# Nanobody Mutants Against an Octopus CS Domain-Containing Protein

The target is a CS domain-containing protein from Octopus.

Target sequence: MSNSTMEVKEPESVITEEIDLLTVRVNLSIPGLHVKKSFMPFTKQKPHNAKVSVKFEERRLEVDVIIEKKNVNYQFKIKKLPGAIIDCAEQYEKDKIILTLTKKAEESWVASLDDGLETDI

Starting nanobody, numbered sequentially along its chain: EVQLVESGGGLVKPGGSLRLSCAASGFISYVIIRFWFRQAPGKEREFVSAIRKDGVTYYADSVKGRFTISRDNAKNSLYLQMNSLRAEDTAVYYCVTKILSGNIVSTYWGQGTLVTVSS

Predicted complex (target, then binder):
């Protein structure tokens, strides 16, 4: 039986930004992520070379990106967000995943974001 | 630019019902989520209800079972059915829509509609 083991890595960088009192954006740098060009405006592009799982709960966020050709599993898991969220919208670009978090209440996370997001890994 | 206009507010007795509407106009590209918020006199604005693009709905505990959010995407309209109204529901109610256009996320707020629950 093959004992192939995927290398687990964190995103190359994580950049968070509070857009407004209801919105936080998280940019994940994922080297090797490829997205096909689309001529259709307003369509979301999905990566063609990776399996991406984005799951969220009230205060948790989990992102798993498997790039089989590179034998790598990028993981980004937040054990406790600074506040509750009710949505996580996804956009994909070459080498990048952009997550738009919608907060449940009007509140600022700026102080917490300056300390960085707590992760499970 | 998107404009949101609420309607349907008014004076109602405790136990009564009202239906709020929110009409969206302008360039509406990709709606992420839509909300109702409210602000009572002297209080901070608070979350009431939301509906995600996929149709999943959320409610504040204080309104669960009494309020129902719905939408009509063809008309770019959002609704809030408010039943079993209480004095504590007196507030200005705001329609809120979060839109993604390219890489820009914009949050739009309506002007509000007043709901007064009084004997």
């Amino acid at each position: 039986m093959s004992n192939s083991t995927m290398e687990v890595k964190e995103p190359e960088s994580v950049i968070t930004e509070e857009i407004d009192l209801l919105t936080v954006r998280v940019n994940l740098s994922i080297p090797g992520l490829h997205v096909k060009k689309s001529f259709m405006p307003f369509t979301k592009q999905k990566p063609h070379n990776a399996k991406v799982s984005v799951k969220f709960e009230e205060r948790r966020l989990e992102v798993d990106v498997i790039i089989e050709k590179k034998n790598v599993n990028y993981q980004f898991k937040i054990k406790k967000l600074p506040g509750a969220i009710i949505d996580c919208a996804e956009q994909y670009e070459k080498d990048k995943i952009i997550l738009t978090l919608t907060k449940k209440a009007e509140e600022s996370w700026v102080a917490s974001l300056d300390d960085g997001l707590e992760t499970d890994i | 630019e998107v404009q949101l206009v609420e309607s349907g507010g008014g004076l109602v007795k405790p136990g009564g019902s009202l239906r709020l509407s929110c009409a969206a106009s302008g360039f509406i590209s990709y709606v992420i989520i839509r909300f109702w918020f409210r602000q009572a006199p002297g209080k901070e604005r608070e979350f009431v209800s939301a509906i995600r693009k996929d149709g999943v709905t959320y409610y504040a505990d204080s309104v669960k079972g009494r309020f129902t959010i719905s939408r009509d995407n063809a008309k770019n309209s959002l609704y809030l059915q408010m039943n079993s109204l209480r004095a504590e529901d007196t507030a200005v109610y705001y329609c809120v829509t979060k839109i993604l256009s390219g890489n820009i996320v914009s949050t739009y707020w309506g002007q509000g509609t007043l709901v007064t629950v009084s004997s």

All structures and effects described here are computed predictions, not measurements.

## 1. Y58R and V96H

The starting nanobody is the first baseline. Its Tyr58, in CDR2, rests against target Ile86 and hydrogen-bonds to that residue's backbone, while its Val96 grazes target Leu22.

With Y58R and V96H, predicted binding holds steady, and the baseline stays. Neither new residue keeps a stable contact, and the nanobody docks differently, so the tie says little about the tyrosine's value in the original arrangement.

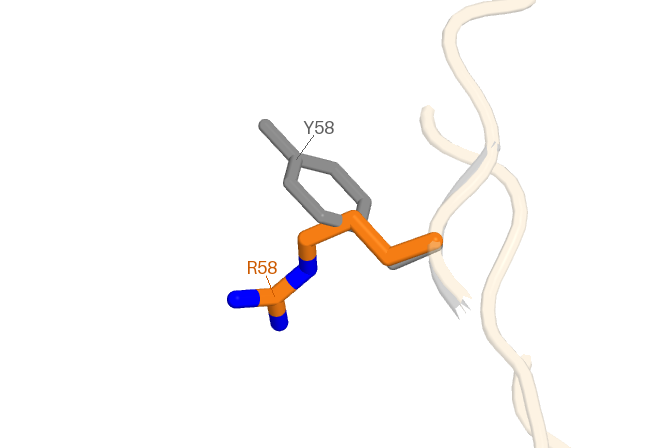
Y58R, with the old binder overlaid on the new pose and no target residue near enough to draw; close-ups show old side chains in gray, new ones in orange and target residues in blue. Here and below, any dashes link polar atoms that lie close in one sampled model; the text counts only contacts that most of the models share.

## 2. Y30A and K98E

Y30A removes a CDR1 ring that leans on and hydrogen-bonds to target Lys44. K98E reverses the charge of a CDR3 lysine that hydrogen-bonds to target Thr23 and lies against Thr102.

This mutant is predicted to be a far poorer binder than the baseline and is dropped. No reliable complex emerges. The glutamate may be repelled by nearby target Asp20, although the two mutations cannot be separated.

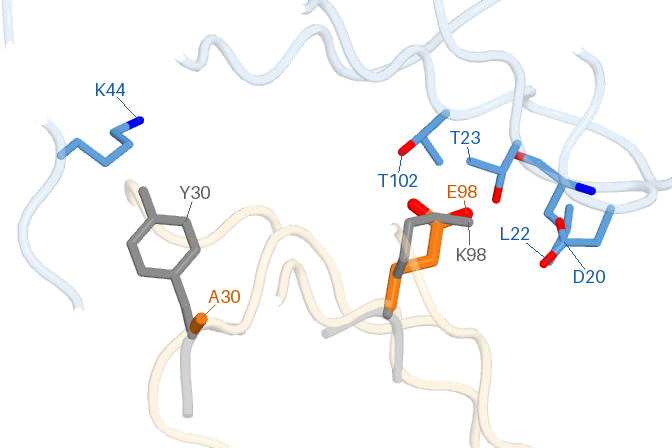
K98E and Y30A overlaid on the earlier pose, near target Asp20, Thr23, Lys44 and Thr102.

## 3. T107K

Thr107 in CDR3 hydrogen-bonds to Asp20 on a target strand. T107K offers that carboxylate a positive partner.

Modelled binding moves sharply downward, and threonine stays. The mutant cannot be placed with confidence. Lysine is probably too long for a site where a short hydroxyl already reaches its partner, however complementary the charge.

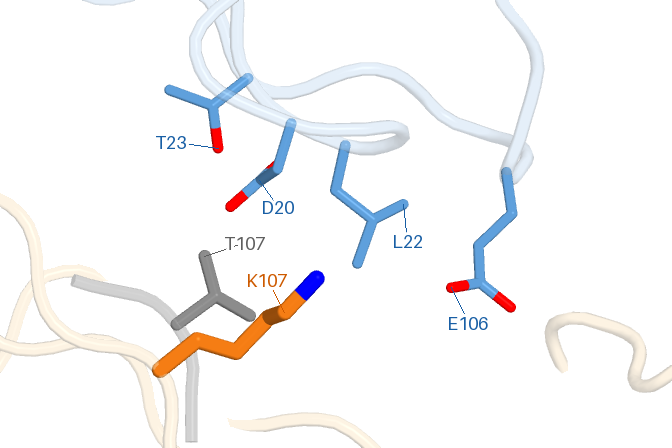
T107K beside target Asp20, Leu22, Thr23 and Glu106.

## 4. L100H and G102Q

Two CDR3 residues meet target Gln91, Leu100 by packing and Gly102 through a backbone hydrogen bond. L100H and G102Q give both positions polar side chains.

Predicted binding deteriorates greatly, and neither is kept. With no dependable structure, the cause is open: histidine may pack poorly, or the loop may need glycine's backbone freedom.

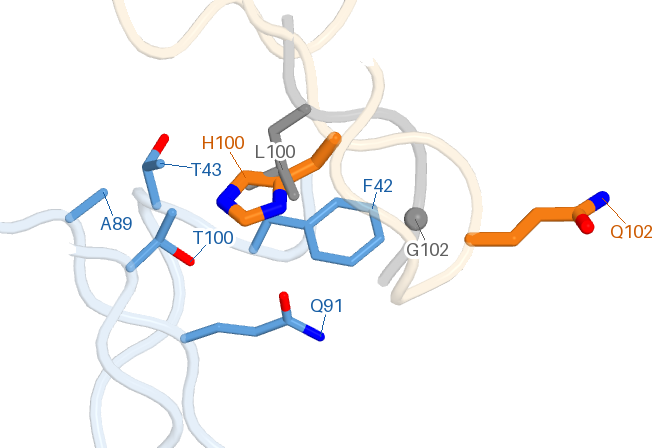
L100H and G102Q near target Phe42, Ala89, Gln91 and Thr100.

## 5. A50M and R52N

In CDR2, A50M enlarges a residue that just reaches target Ile86. R52N shortens and neutralizes an arginine that lies against target Phe56 and Asp87, forming a salt bridge with the latter.

The pair likely makes a poorer binder in the model and is set aside. Its placement is uncertain. Loss of the salt bridge is a plausible cause, as is crowding by methionine.

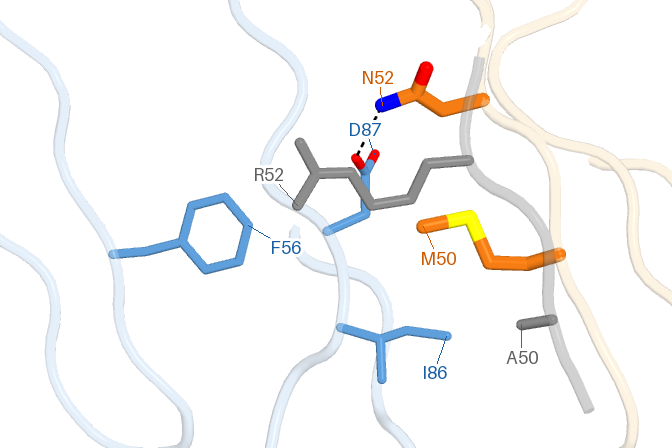
R52N and A50M beside target Phe56, Ile86 and Asp87.

## 6. R52F and G102D

R52F exchanges the nanobody arginine paired with target Asp87 for an aromatic ring. G102D puts an acid where the CDR3 backbone bonds to target Gln91.

Relative to the baseline, computed binding falls steeply, and both are discarded. No convincing pose is found. Phenylalanine cannot form a salt bridge and aspartate may distort the loop, so either could be responsible.

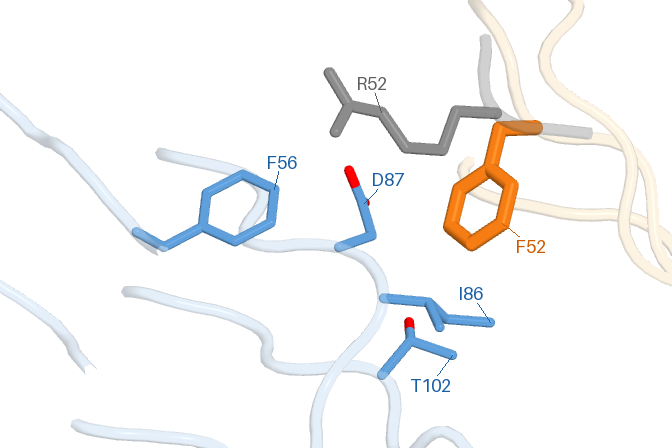
R52F among target Phe56, Ile86, Asp87 and Thr102.

## 7. F35Y and K98H

Nanobody Phe35 sits on a largely nonpolar patch formed by target Leu22, Ile86 and Thr102. F35Y adds a hydroxyl to the ring, while K98H replaces the lysine contacting target Thr23 and Thr102.

The takeaway is a large predicted loss of binding, so the baseline stands. The complex is poorly defined. Burying an unpartnered hydroxyl could be costly, and the rigid histidine might crowd the same area.

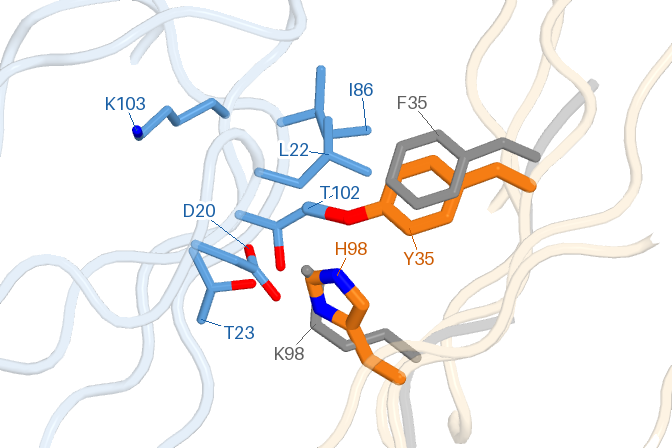
K98H and F35Y near target Leu22, Thr23, Ile86 and Thr102.

## 8. L100Y

L100Y places a larger, aromatic side chain where the CDR3 leucine rests on target Gln91.

The mutant is expected to bind far more poorly than the baseline, and leucine remains. Although no trustworthy pose is available, this lone mutation suggests that the site accommodates a branched aliphatic group better than a long, flat ring.

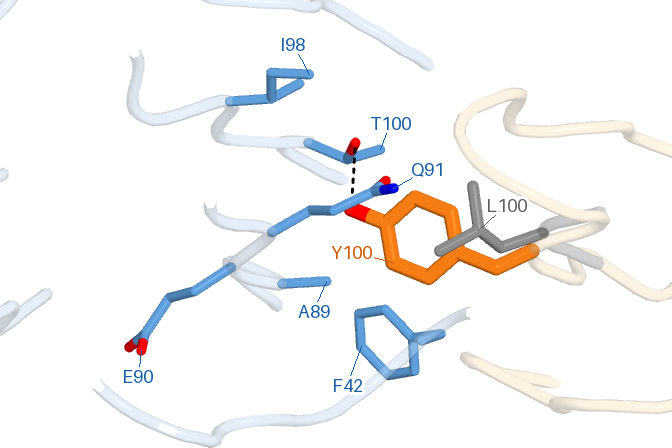
L100Y near target Phe42, Ala89, Gln91 and Thr100.

## 9. G102N and T107K

G102N adds an amide side chain to the nanobody glycine bonded to target Gln91. T107K again replaces the threonine bonded to target Asp20.

Per the model, binding drops far below the baseline, which is retained. The docking is unresolved. Because T107K alone causes a large loss, this mutant shows only that G102N fails to rescue it.

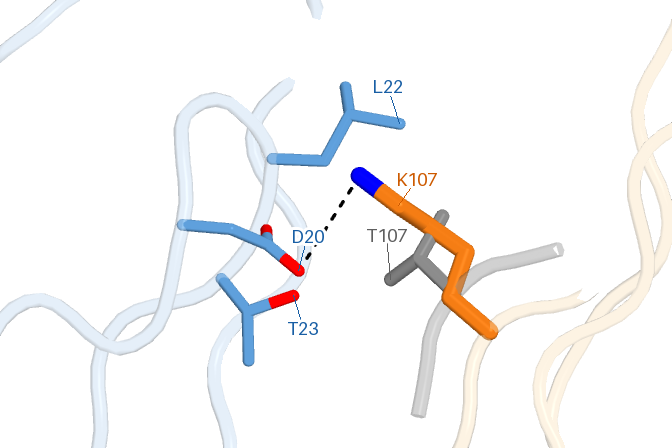
T107K beside target Asp20, Leu22 and Thr23.

## 10. S29F and Y30G

CDR1 meets a target loop, with nanobody Ser29 against target Phe42 and nanobody Tyr30 against target Lys44. S29F and Y30G add a ring at the first position and remove one at the second.

Predicted binding worsens severely, and the pair is dropped. No credible complex is available to show why. Phenylalanine may be too bulky here, but this mutant alone cannot assign the blame.

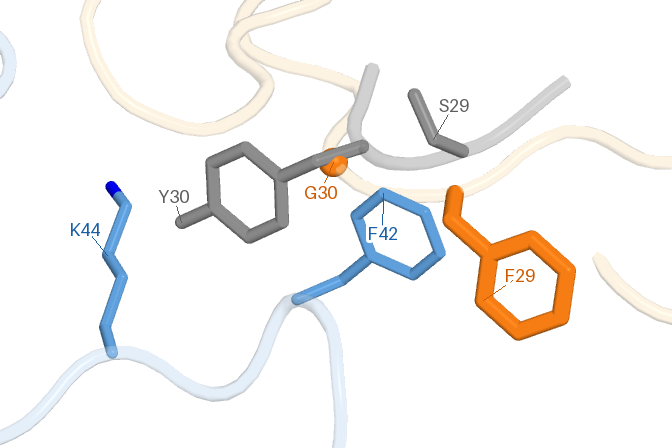
Y30G and S29F beside target Phe42 and Lys44.

## 11. F35I and Y58S

F35I shrinks the nanobody residue covering target Leu22, Ile86 and Thr102. Y58S removes the ring that also contacts target Ile86 and hydrogen-bonds to its backbone.

The prediction is a poorer binder than the baseline, so both rings stay. The mutant's position is uncertain, and its smaller side chains probably leave the nonpolar patch less well covered.

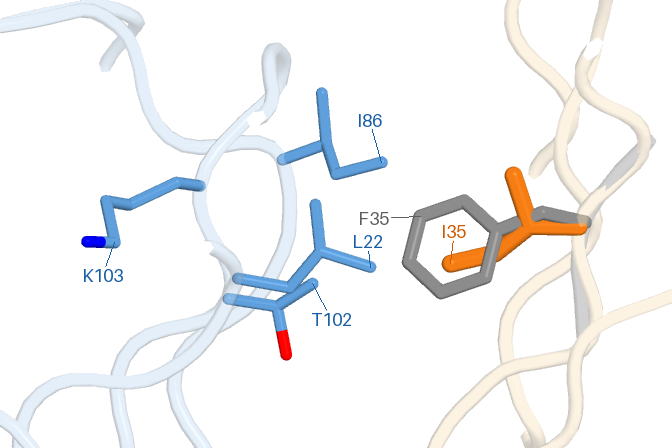
F35I overlaid on the earlier pose, near target Leu22, Ile86 and Thr102.

## 12. I32L and I33V

In CDR1, Ile32 brushes target Asp87, Ala89, Thr100 and Thr102, while its neighbor Ile33 presses on target Ile86 and Thr102. I32L shifts a branch point, and I33V removes one carbon.

Modelled binding moves strongly upward, and this mutant becomes the baseline. Nanobody Leu32 lightly touches target Asp87, Ala89 and Thr100, and Val33 settles against target Asp87 and Thr102. These modest changes do not explain so large a gain, though the pair may seat CDR1 more comfortably on the strands.

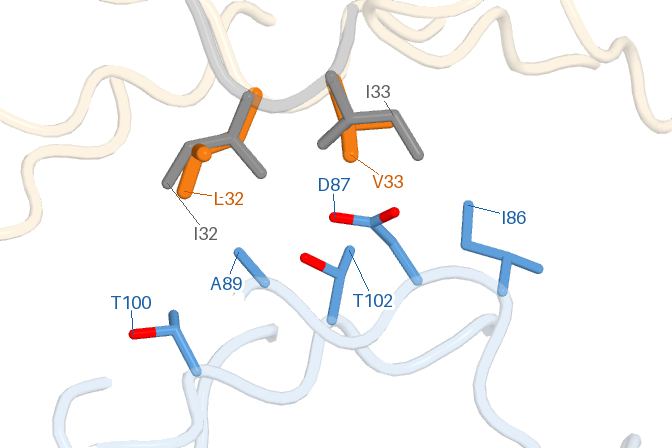
I33V and I32L facing target Ile86, Asp87, Ala89, Thr100 and Thr102.

## 13. F35K and Y58L

F35K puts a charge where the nanobody covers target Leu22, Ile86 and Thr102. Y58L keeps a nonpolar group at the position contacting target Ile86 but removes the hydrogen-bonding hydroxyl.

Computed binding deteriorates markedly, and neither is adopted. In an altered pose, nanobody Lys35 forms a salt bridge with target Glu118, while Leu58 finds no lasting partner. The original patch probably suits a charge poorly, although both mutations may contribute.

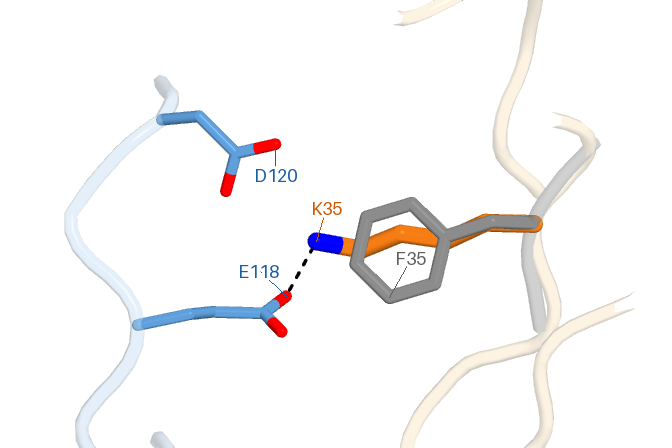
F35K with target Glu118 and Asp120, the old binder overlaid on the new pose.

## 14. K98V

In the current baseline, nanobody Lys98 forms a salt bridge with target Asp20, hydrogen-bonds to Thr23 and rests on Thr102. K98V substitutes a short, nonpolar side chain.

The result is a better predicted binder and the new baseline. Val98 only skims target Thr23 and Thr102, but nanobody Leu32 now packs against target Ala89, and nanobody Val105 against target Ile19. Improved packing nearby may outweigh the lost polar bonds, whose benefit is partly offset by the cost of stripping water from lysine.

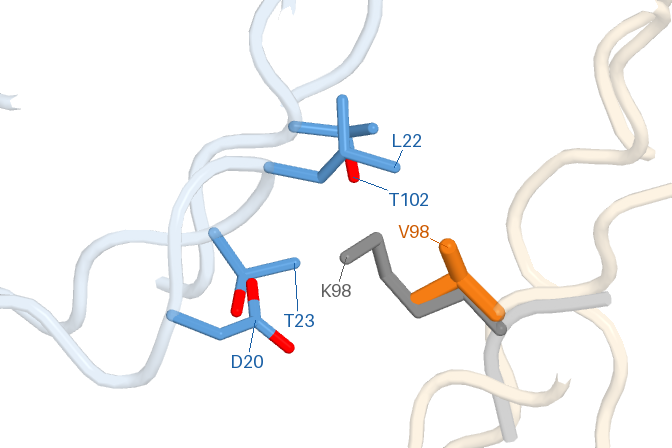
K98V near target Asp20, Leu22, Thr23 and Thr102.

## 15. R52D

Nanobody Arg52 now hydrogen-bonds to the backbone of target Ile86 and lies along Asp87. R52D reverses its charge.

In the model, binding moves far downward, and arginine is retained. The new aspartate sits close to target Asp87, where repulsion is likely. Nanobody Lys53 gains a salt bridge to that same target residue, evidently without making up the loss.

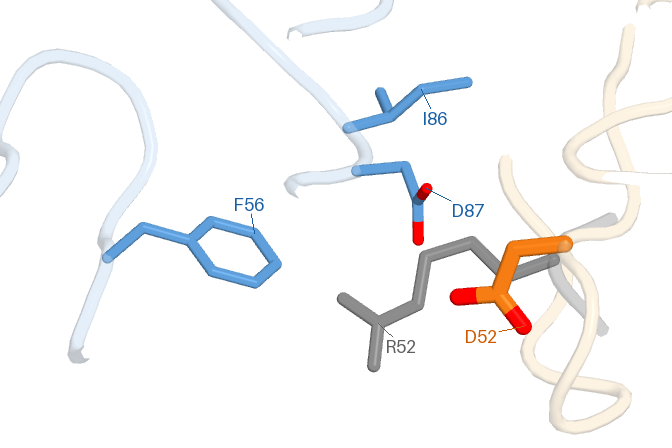
R52D beside target Phe56, Ile86 and Asp87.

## 16. Y30G and Y59K

Y30G removes the CDR1 ring resting on target Lys44. Y59K changes a CDR2 residue in glancing contact with target Lys104.

Predicted binding improves, and both mutations enter the baseline. Gly30 has no stable contact, and Lys59 still only grazes target Lys104. Elsewhere, nanobody Asn103 gains packing against target Phe42, Val105 loses it against target Thr100, and Lys53 approaches the like-charged target Lys44.

These mixed changes do not clearly explain the gain. Nanobody Tyr30 is dispensable here, which casts suspicion on S29F in mutant 10, although the backgrounds differ.

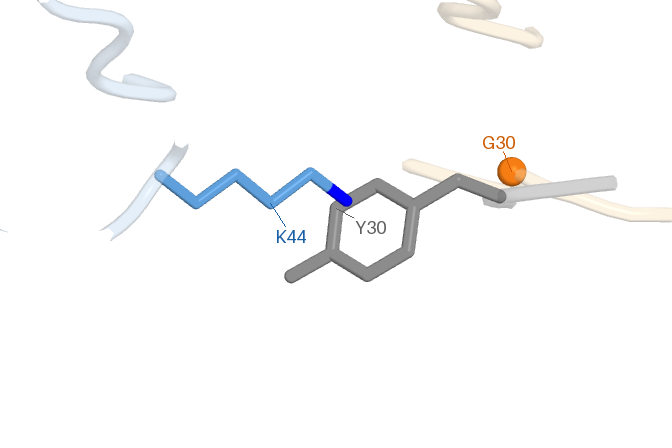
Y30G beside target Lys44.

## 17. R52Y and N103F

R52Y replaces the arginine that contacts target Phe56 and pairs with Asp87. N103F enlarges a CDR3 residue that touches target Phe42 and makes a backbone hydrogen bond to target Arg25.

This is likely a far poorer binder according to the prediction, and it is not kept. No reliable pose emerges. The loss fits the other replacements of nanobody Arg52, though N103F may share the blame.

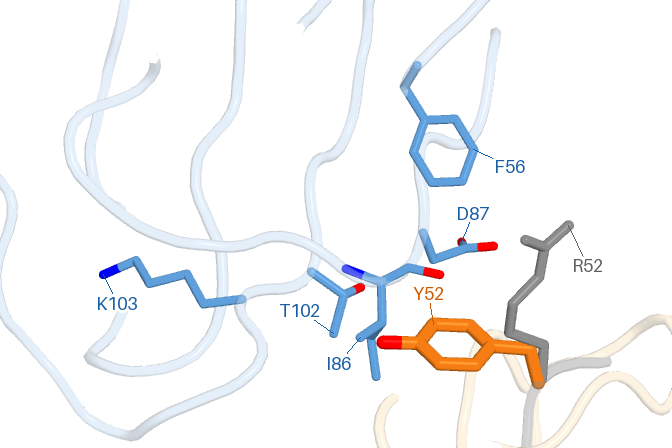
R52Y overlaid on the earlier pose, near target Phe56, Ile86 and Asp87.

## 18. T107S

T107S removes a methyl group from the nanobody residue hydrogen-bonded to target Asp20.

Modelled binding moves neither up nor down appreciably, so the baseline keeps threonine. Serine preserves the hydrogen bond. Nanobody Val105 shifts from target Ile19 to Thr100, and nanobody Trp109 gains contact with target Leu22. The hydroxyl appears to matter more than the methyl.

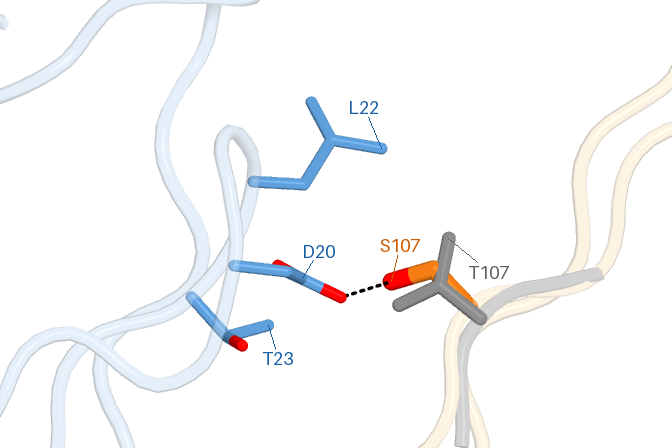
T107S beside target Asp20, Leu22 and Thr23.

## 19. F35W and V98Y

F35W enlarges the nanobody ring on target Leu22, Ile86 and Thr102. V98Y adds another ring where valine lightly meets target Thr23 and Thr102.

Predicted binding deteriorates greatly, and the baseline stands. Trp35 reaches the same patch, while Tyr98 lies against both target threonines and hydrogen-bonds to Thr23. Nanobody Phe37, however, loses contact with target Ala105. The contacts hardly account for the size of the loss; two larger neighbors may strain the fit.

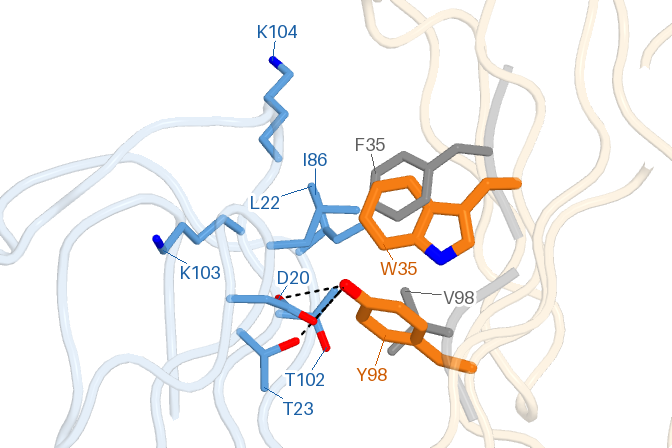
F35W and V98Y among target Leu22, Thr23, Ile86 and Thr102.

## What the Target Wants from a Binder

The best design is mutant 16, carrying Y30G, I32L, I33V, Y59K and K98V. It is predicted to bind far better than the start, with a confidently modelled interface.

Its sequence: EVQLVESGGGLVKPGGSLRLSCAASGFISGVLVRFWFRQAPGKEREFVSAIRKDGVTYKADSVKGRFTISRDNAKNSLYLQMNSLRAEDTAVYYCVTVILSGNIVSTYWGQGTLVTVSS

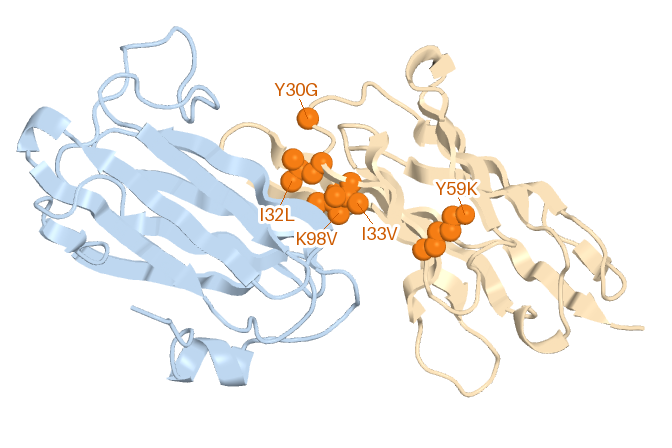
The whole final complex, with the target in pale blue, the nanobody in pale orange and side chains that differ from the start as orange spheres.

The predictions favor closely sized nonpolar groups against the target's strands: nanobody Phe35 on target Leu22, Ile86 and Thr102, the Leu32 and Val33 pair beside it, a compact valine at position 98, and Leu100 against target Gln91.

Around this core, they favor arginine at nanobody position 52 facing target Asp87, and a short hydroxyl side chain at 107 facing target Asp20. The best design also keeps Tyr58 on target Ile86, and backbone bonds from Gly102 and Asn103 to target Gln91 and Arg25, though no mutant isolates these positions. Its framework contacts, including the salt bridge from Arg45 to target Glu106, remain untested.

The predictions argue most directly against aspartate at nanobody position 52, tyrosine at 100 and lysine at 107. Paired mutations add caution about replacing Phe35 or Gly102, or placing a ring at 29 or 98. On this surface, they favor fit over added bulk or extra polar bonds.